# Design review: a minibinder against a Phnomibacter SMI1/KNR4 family protein

The target is an SMI1/KNR4 family protein from Phnomibacter, possibly a single domain of the full protein.

Target sequence: MIFGDKEIFAIELRETKHPKKFFLRLWLKGMPKGNFKKSAPLADTITDYQTIVKKKESLYLPVFDLMGTEEVFAYTTKFNFRLDEDEKRYDETKHLARHAFTGPQFSNTQSDGIILFRDGKFRLIWRNDFGEPVNDAVVPFDYFCKVFDEFICYCKDKGAV

The site is mostly helical, with nonpolar and aromatic side chains flanked by charged ones. The binder is a 63-residue miniprotein.

Starting design: QFKWTPDEADDLFVFVLFLIERKKESGGSKSPEELEKALEAAAEALKAKDPEALLALIHKLRQ

The two are predicted to dock like this:
């Protein structure tokens, strides 16, 4: 079952033997993201989505305008934790980490994902695997929500959530 | 009409630190002395809440 367009943004579900567990992956720019051989808890996925939408206005730092895609990824996922030798610096790293889109279904390898929001659009930045190039995709807010709402409706109709 | 605010100086400072660290790792053209001077200038700019000084350092580090 596929919700949305794989070339833009889509959610793919496949049934498991367990009635409330599914294989789940995302599609961005025709590329799959996530482990499609390990079941994902759908309730957690829906909660993550709802949190992202609720906090969307906080998913942006002006300093990102000075960065290329790889720099945003490296800055947010790998750099600032080295500054956390005291509690105050650690709180600043947690602030930057709130842009992380790294839930179990999206970070099933050594890869991470970042979600930003600006000007009515989400920007998802990810790496498919360790050592591979960083990718990005821009997904309009209304389209992102439409795809997720269809996914949620399907999950509710199946009694999976 | 985007303008950098004094509150945003913290984020610019952390980005200067990021650029310095990347230059150290890459073995780039900047000497250790140049990177130390950039760090000292960034610390002064942060203390002064001066985002324009931090932007100038970012541009310099990218050259």
């Amino acid at each position: 079952m596929i919700f949305g367009d794989k070339e833009i943004f889509a959610i793919e579900l496949r049934e498991t033997k367990h009635p409330k567990k599914f294989f789940l992956r995302l599609w961005l720019k025709g590329m799959p993201k996530g482990n499609f051989k390990k079941s994902a808890p759908l309730a957690d996925t829906i909660t993550d989505y709802q949190t992202i939408v609720k906090k969307k206005e906080s998913l942006y730092l002006p300093v990102f305008d000075l960065m290329g895609t790889e720099e945003v990824f490296a800055y947010t996922t790998k750099f600032n934790f080295r500054l956390d030798e005291d509690e105050k610096r650690y709180d600043e790293t947690k602030h930057l980490a709130r842009h992380a889109f790294t839930g179990p279904q999206f970070s099933n390898t050594q890869s991470d994902g970042i979600i930003l929001f600006r000007d009515g659009k989400f920007r998802l930045i990810w790496r498919n695997d360790f050592g591979e190039p960083v990718n990005d995709a821009v997904v309009p807010f209304d389209y992102f929500c439409k795809v997720f709402d269809e996914f949620i409706c399907y999950c509710k109709d199946k009694g999976a959530v | 009409q985007f303008k950098w605010t004094p509150d945003e100086a913290d984020d610019l400072f952390v980005f200067v630190l990021f650029l310095i660290e990347r230059k150290k790792e890459s073995g780039g053209s900047k000497s250790p002395e140049e990177l130390e001077k950039a760090l000292e200038a960034a610390a002064e700019a942060l203390k002064a809440k001066d985002p324009e000084a931090l932007l100038a350092l970012i541009h310099k580090l990218r050259q």

All structures and binding changes here come from computational prediction, not from experiment.

At the start, binder helix 1 sets Val14, Phe15 and Phe18 around target Tyr75, while Trp4, in the binder's N-terminal loop, covers target Pro62, Val63 and Leu66. Binder helix 3 also reaches that leucine, through Leu55 and Arg62. Each round mutates the baseline, meaning the best design so far, and is judged against it.

## The nonpolar face of helix 1

Round 1 makes F2Y/F18Y/L55I. Binder Phe2 grazes target Pro62, Phe18 rests against target Glu71, Ala74, Tyr75 and Phe79, and Leu55 meets target Leu66. The combination is strongly disfavored by the calculation. Tyr2 sits more firmly on the proline, and binder Asp11 gains hydrogen bonds to target Tyr75 and His95, but Tyr18 loses the tyrosine contact and Ile55 leaves the leucine. The lost packing may outweigh the additions, though no single mutation can be blamed.

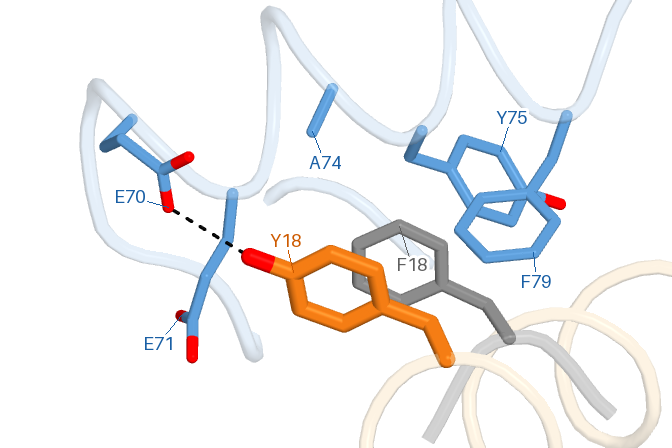
F18Y near target Glu70, Glu71, Ala74, Tyr75 and Phe79, with the old side chain gray, the new one orange and target residues blue. Dashes in these pictures mark polar contacts in a single prediction; some don't hold up in repeat predictions, and the text doesn't count them.

Round 2 tests F15H, at a binder ring nestled among target Val63, Leu66, Met67 and Tyr75. The result is a large predicted loss, and the binder can no longer be placed reliably. Histidine is smaller and more polar than phenylalanine, and this largely nonpolar patch probably offers its nitrogens little in exchange for the water they would give up.

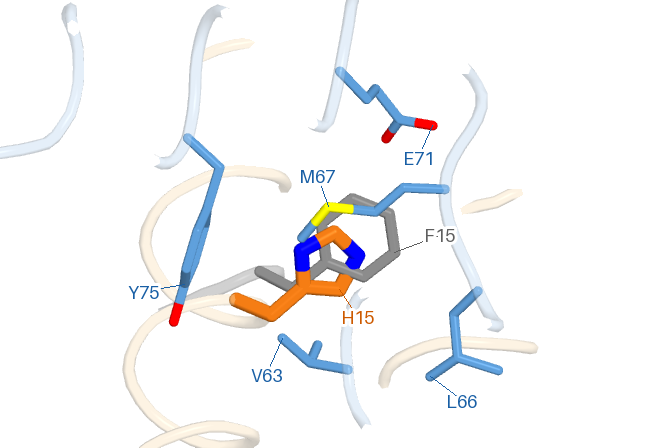
F15H with target Val63, Leu66, Met67, Glu71 and Tyr75.

In round 3, L12K replaces a binder leucine that only brushes target Val63 and Leu66. It is predicted to be severely damaging. Lys12 still skims Leu66, but the binder shifts and its Trp4 comes away from target Pro62, Val63 and Leu66. A residue with little direct contact may still matter by supporting a neighbor, a role that a charged side chain could fill poorly.

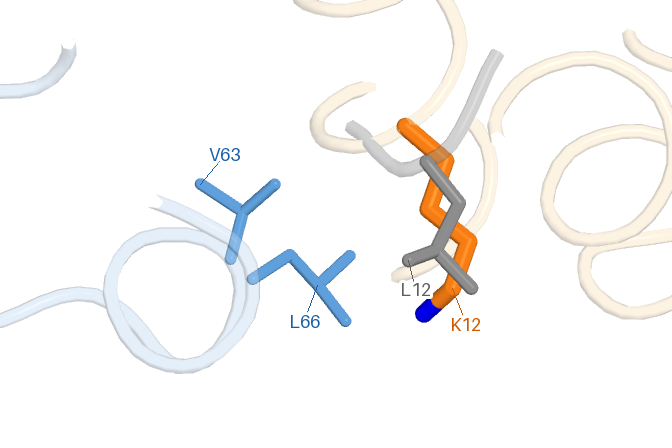
L12K beside target Val63 and Leu66.

Round 4 introduces V14L where the binder's valine lies against target Tyr75 and Phe79. The calculation favors it, and it becomes the baseline. Leu14 keeps both partners, while binder Asp11 gains a backbone hydrogen bond to target Tyr75 and a hydrogen bond to target His95. Leucine reaches farther and suits a helix better than valine, either of which could explain the gain.

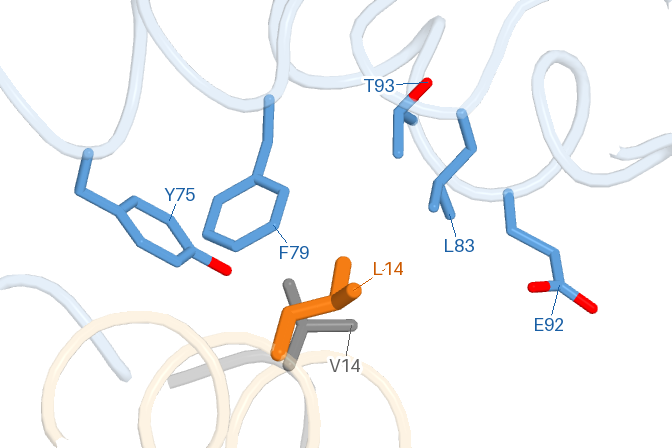
V14L with target Tyr75, Phe79, Leu83, Glu92 and Thr93.

## Around target Glu70, Glu71 and Lys78

Round 5 combines F13Y/F18E/L55I. Binder Phe13 has no lasting target contact, Phe18 now touches target Glu71, Ala74, Tyr75 and Lys78, and Leu55 touches target Leu66. A large predicted loss follows. Glu18 forms a salt bridge to the lysine but gives up the ring's packing, Ile55 only grazes the leucine, and Tyr13 stays unengaged. Binder Leu14 also loses target Phe79, and binder Arg22 its bridge to target Glu70. The new charge pair seems a poor trade, although the mutations are not separated here.

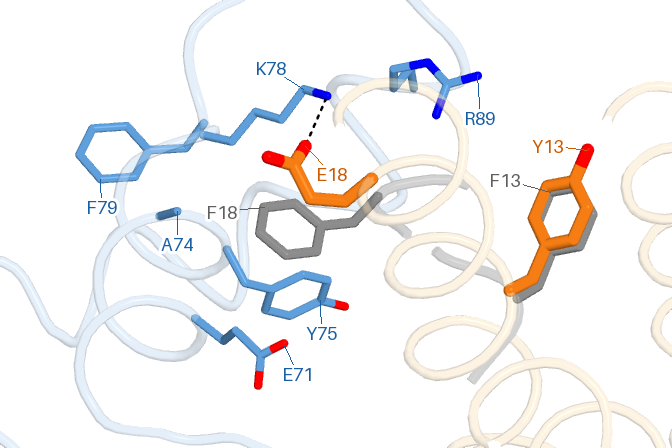
F18E and F13Y with target Glu71, Ala74, Tyr75, Lys78, Phe79 and Arg89.

Round 6 applies R22M to the binder arginine that pairs with target Glu70. The calculation heavily disfavors it and yields no trustworthy arrangement of the complex. Methionine is long but uncharged, which suggests that the salt bridge helps locate this end of helix 1.

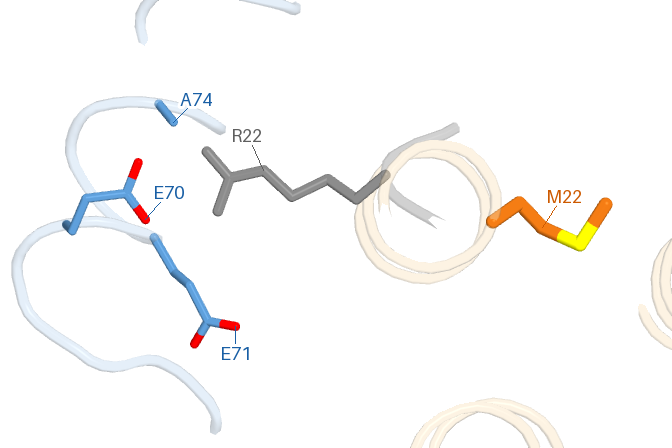
R22M, overlaid on the earlier design's pose, with target Glu70, Glu71 and Ala74.

In round 7, E21D shortens a binder glutamate that lightly touches target Lys78. It is predicted to be tolerated without benefit, so the baseline keeps Glu21. Aspartate contacts the lysine and forms a salt bridge, perhaps one too exposed to water to add much.

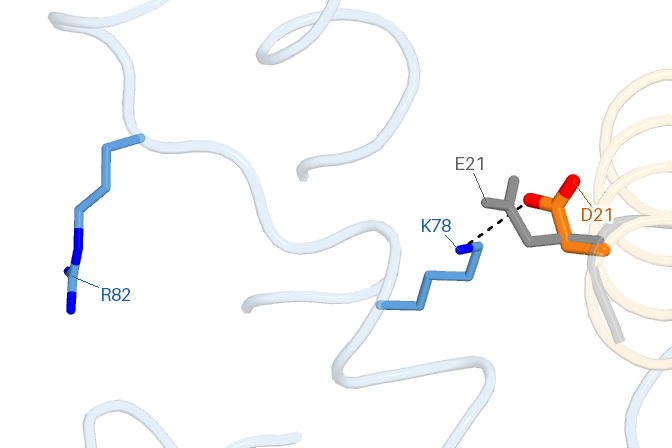
E21D near target Lys78 and Arg82.

Round 8 makes R62W in helix 3, where the binder's arginine hydrogen bonds to the backbone of target Leu66 and pairs with target Glu71. The predicted loss is large. Trp62 leans on the glutamate but makes neither polar interaction, and binder Arg22 switches from target Glu70 to Glu71. The rigid ring probably cannot put a hydrogen bond donor where the flexible arginine does.

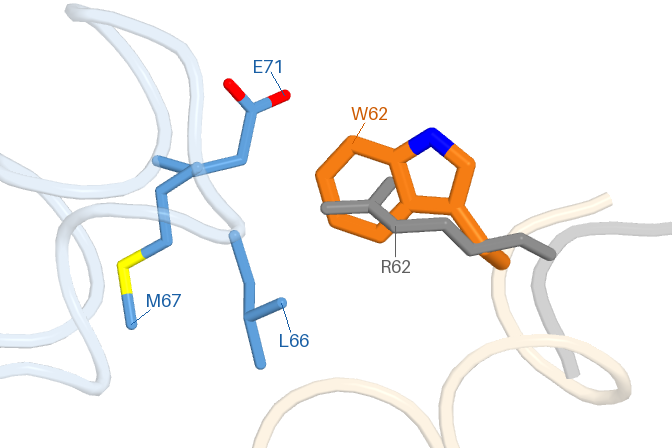
R62W with target Leu66, Met67 and Glu71.

## Along helix 1 and its flanks

Round 9 brings F2H/D10R/L17E, at binder positions that make no consistent target contact in the baseline. The set gives a predicted gain and is carried forward with V14L. His2 settles on target Pro62, Arg10 lies along target Glu92 and forms a salt bridge with it, and Glu17 pairs with target Arg89, while binder Glu8 eases off the proline. Asp10 sits near the like-charged Glu92 in the starting design, so better charge matching is a plausible cause, but the credit belongs to the set as a whole.

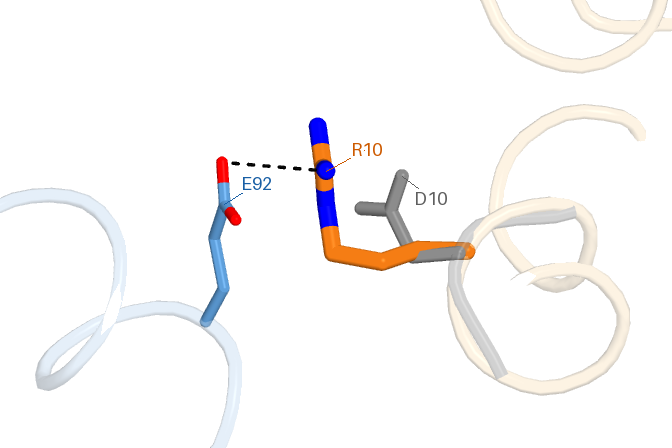
D10R beside target Glu92.

Round 10 tests F15I, at the binder ring touching target Val63, Leu66, Met67 and Tyr75. The calculation disfavors it. Ile15 keeps these partners except Leu66. Binder Leu14 picks up target Arg89, but binder Asp11 loses target Val63 and its hydrogen bond to target His95. Taken with F15H, this suggests that the patch needs both nonpolar character and the breadth of a phenyl ring.

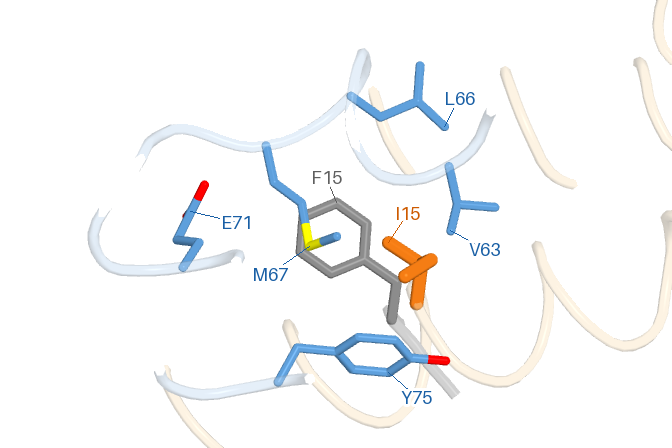
F15I with target Val63, Leu66, Met67, Glu71 and Tyr75.

In round 11, K23R changes a binder lysine that does not engage the target. The prediction is essentially unchanged, and the baseline stands. Arg23 is equally uninvolved, as might be expected of a swap that preserves charge outside the interface.

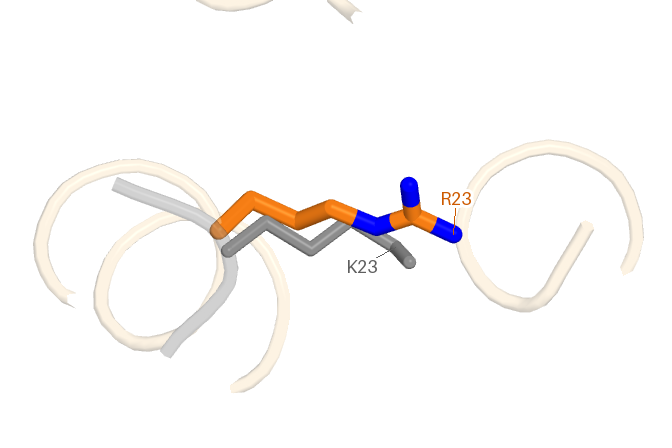
K23R, with no target residue near enough to draw.

Round 12 takes F18Y alone, with binder Phe18 resting on target Glu71, Ala74 and Tyr75. It is predicted to be damaging. Tyr18 retains Ala74 and Tyr75 but loses Glu71, and binder Arg22 parts from target Glu70. The added hydroxyl may fit poorly beside these acidic residues. It could also account for some of the loss in round 1, although the baseline and contacts differ there.

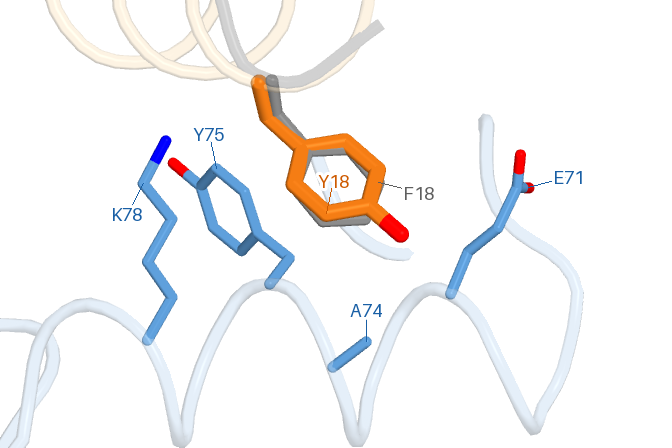
F18Y with target Glu71, Ala74, Tyr75 and Lys78.

## The binder's termini and the Pro62 side of the target

Round 13 makes Q1S at the binder's first residue, which has no stable partner on the target. The calculation is indifferent, and Gln1 stays. Serine finds no partner either, consistent with a chain end that contributes little.

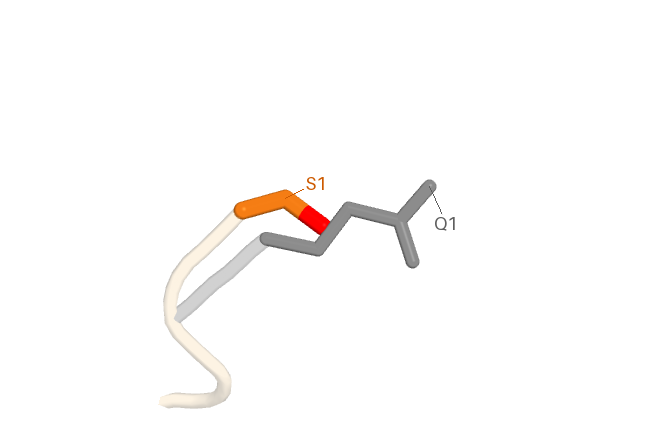
Q1S, with no target residue within drawing distance.

Round 14 introduces E8L where the binder's glutamate just reaches target Pro62. The outcome is a predicted loss. Leu8 makes the same faint contact. Although binder Arg10 gains target His95, binder His2 loses target Pro62, and Trp4 loses both that proline and target Val63. The cost seems to be indirect, through disturbance of the N-terminal loop.

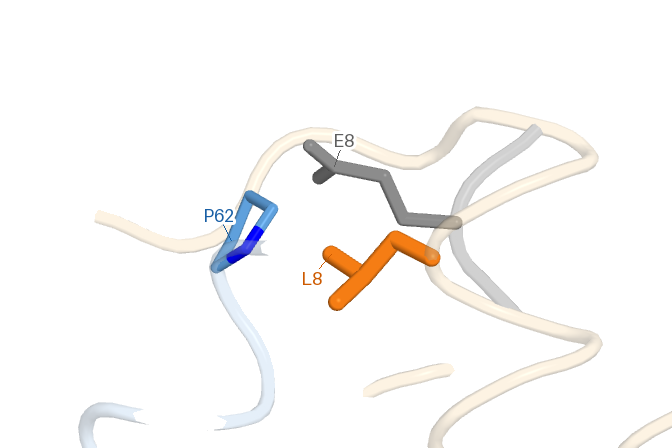
E8L beside target Pro62.

Round 15 combines E21D/K23R/R62K. Binder Glu21 now pairs with target Lys78, Lys23 is off the interface, and Arg62 holds target Glu71 and the backbone of target Leu66. The set is predicted to be tolerated, with no advantage, and is not adopted. Asp21 preserves its salt bridge and Arg23 remains free, while Lys62 keeps the backbone hydrogen bond without the bridge to Glu71. Set beside R62W, this suggests that the backbone bond, or a flexible cation able to make it, matters more than that particular charge pair.

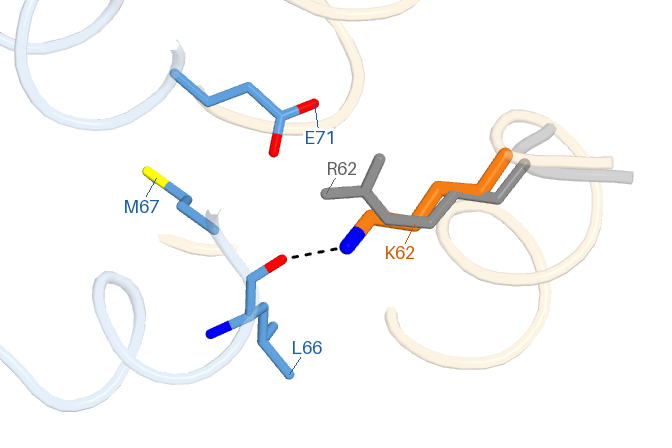
R62K with target Leu66, Met67 and Glu71.

Round 16 tests E8I/R22K/L55E. Binder Glu8 skims target Pro62, Arg22 pairs with target Glu70, and Leu55 rests on target Leu66. The calculation disfavors the combination. Ile8 makes fuller contact with the proline, but Lys22 has no lasting partner, Glu55 hardly reaches the leucine, and binder Phe18 loses target Glu71. Lysine's shorter reach and an acid facing a nonpolar surface are both plausible costs, and position 8 may share the blame.

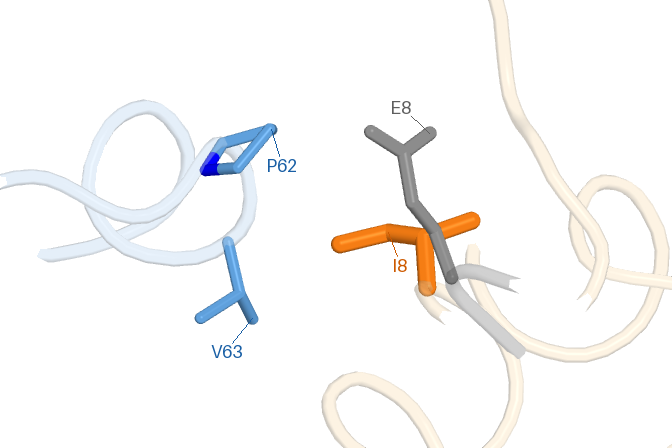
E8I near target Pro62 and Val63.

Round 17 isolates E8I, again replacing the binder glutamate at the edge of target Pro62. It is predicted to be damaging. Ile8 sits against the proline and binder Arg10 gains packing and a hydrogen bond with target His95, yet binder Trp4 loses target Pro62, Val63 and Leu66. Both nonpolar single mutations at position 8 thus loosen the tryptophan's contacts, which are probably worth more than those gained.

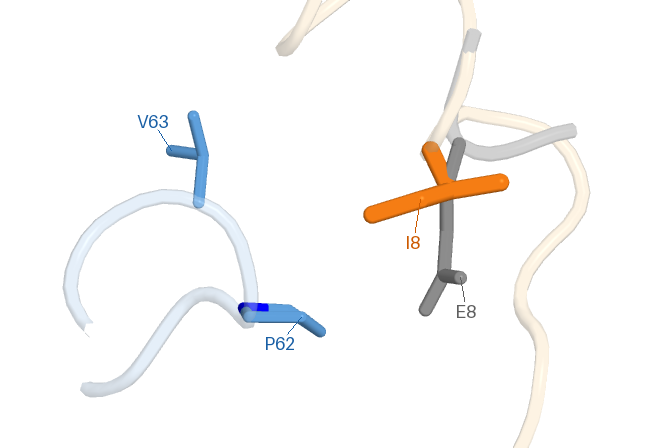
E8I with target Pro62 and Val63.

## Around target Arg89 and Thr93

Round 18 makes H2Q/L14A/E17D. Binder His2 touches target Pro62, Leu14 lies against target Tyr75 and Thr93, and Glu17 pairs with target Arg89. The predicted loss is large, and the modelled complex is too uncertain for its contacts to be read. Losing bulk at position 14 is a reasonable suspect, given the gain from V14L, but the other mutations may contribute.

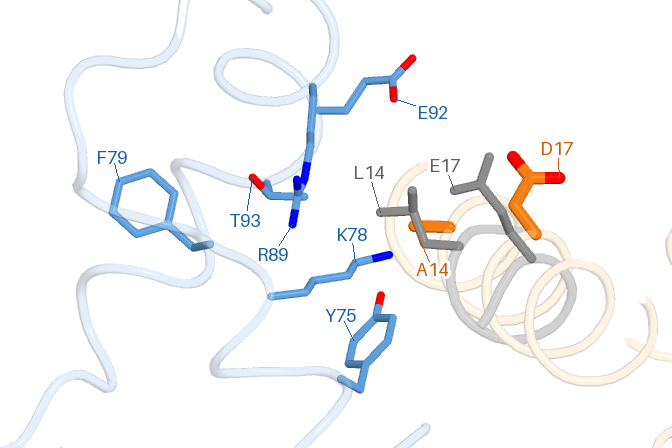
L14A and E17D with target Tyr75, Lys78, Phe79, Arg89, Glu92 and Thr93.

## The whole interface

The best design is the baseline from round 9, carrying F2H/D10R/V14L/L17E. The calculation favors it over the start and models its interface with confidence.

Final design: QHKWTPDEARDLFLFVEFLIERKKESGGSKSPEELEKALEAAAEALKAKDPEALLALIHKLRQ

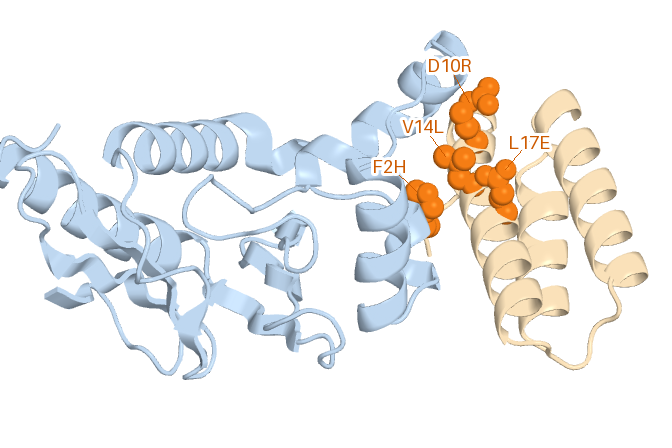
The final complex, with the target pale blue, the binder pale orange and side chains that differ from the start as orange spheres.

The predictions favor a nonpolar stripe of binder Leu14, Phe15 and Phe18 around target Tyr75. Leucine is preferred to valine at 14, and phenylalanine to histidine or isoleucine at 15 and to tyrosine at 18. Binder Trp4 and Leu55 extend this surface over target Leu66, although Trp4 is never mutated and Leu55 changes only in combinations.

Around that stripe, they favor complementary charge. Binder Arg22 should face target Glu70, and binder position 62 should offer arginine or lysine to the backbone of target Leu66. Binder Arg10 and Glu17, opposite target Glu92 and Arg89, are favored as a group with His2, and either acid at binder position 21 serves for target Lys78. Binder positions 1 and 23 tolerate the mild changes tried.

The predictions argue against removing the positive charge at binder position 22 or 62, placing lysine at 12, or putting leucine or isoleucine at 8. Leu12 and Glu8 make little target contact themselves, but they appear to help keep Trp4 seated on the target.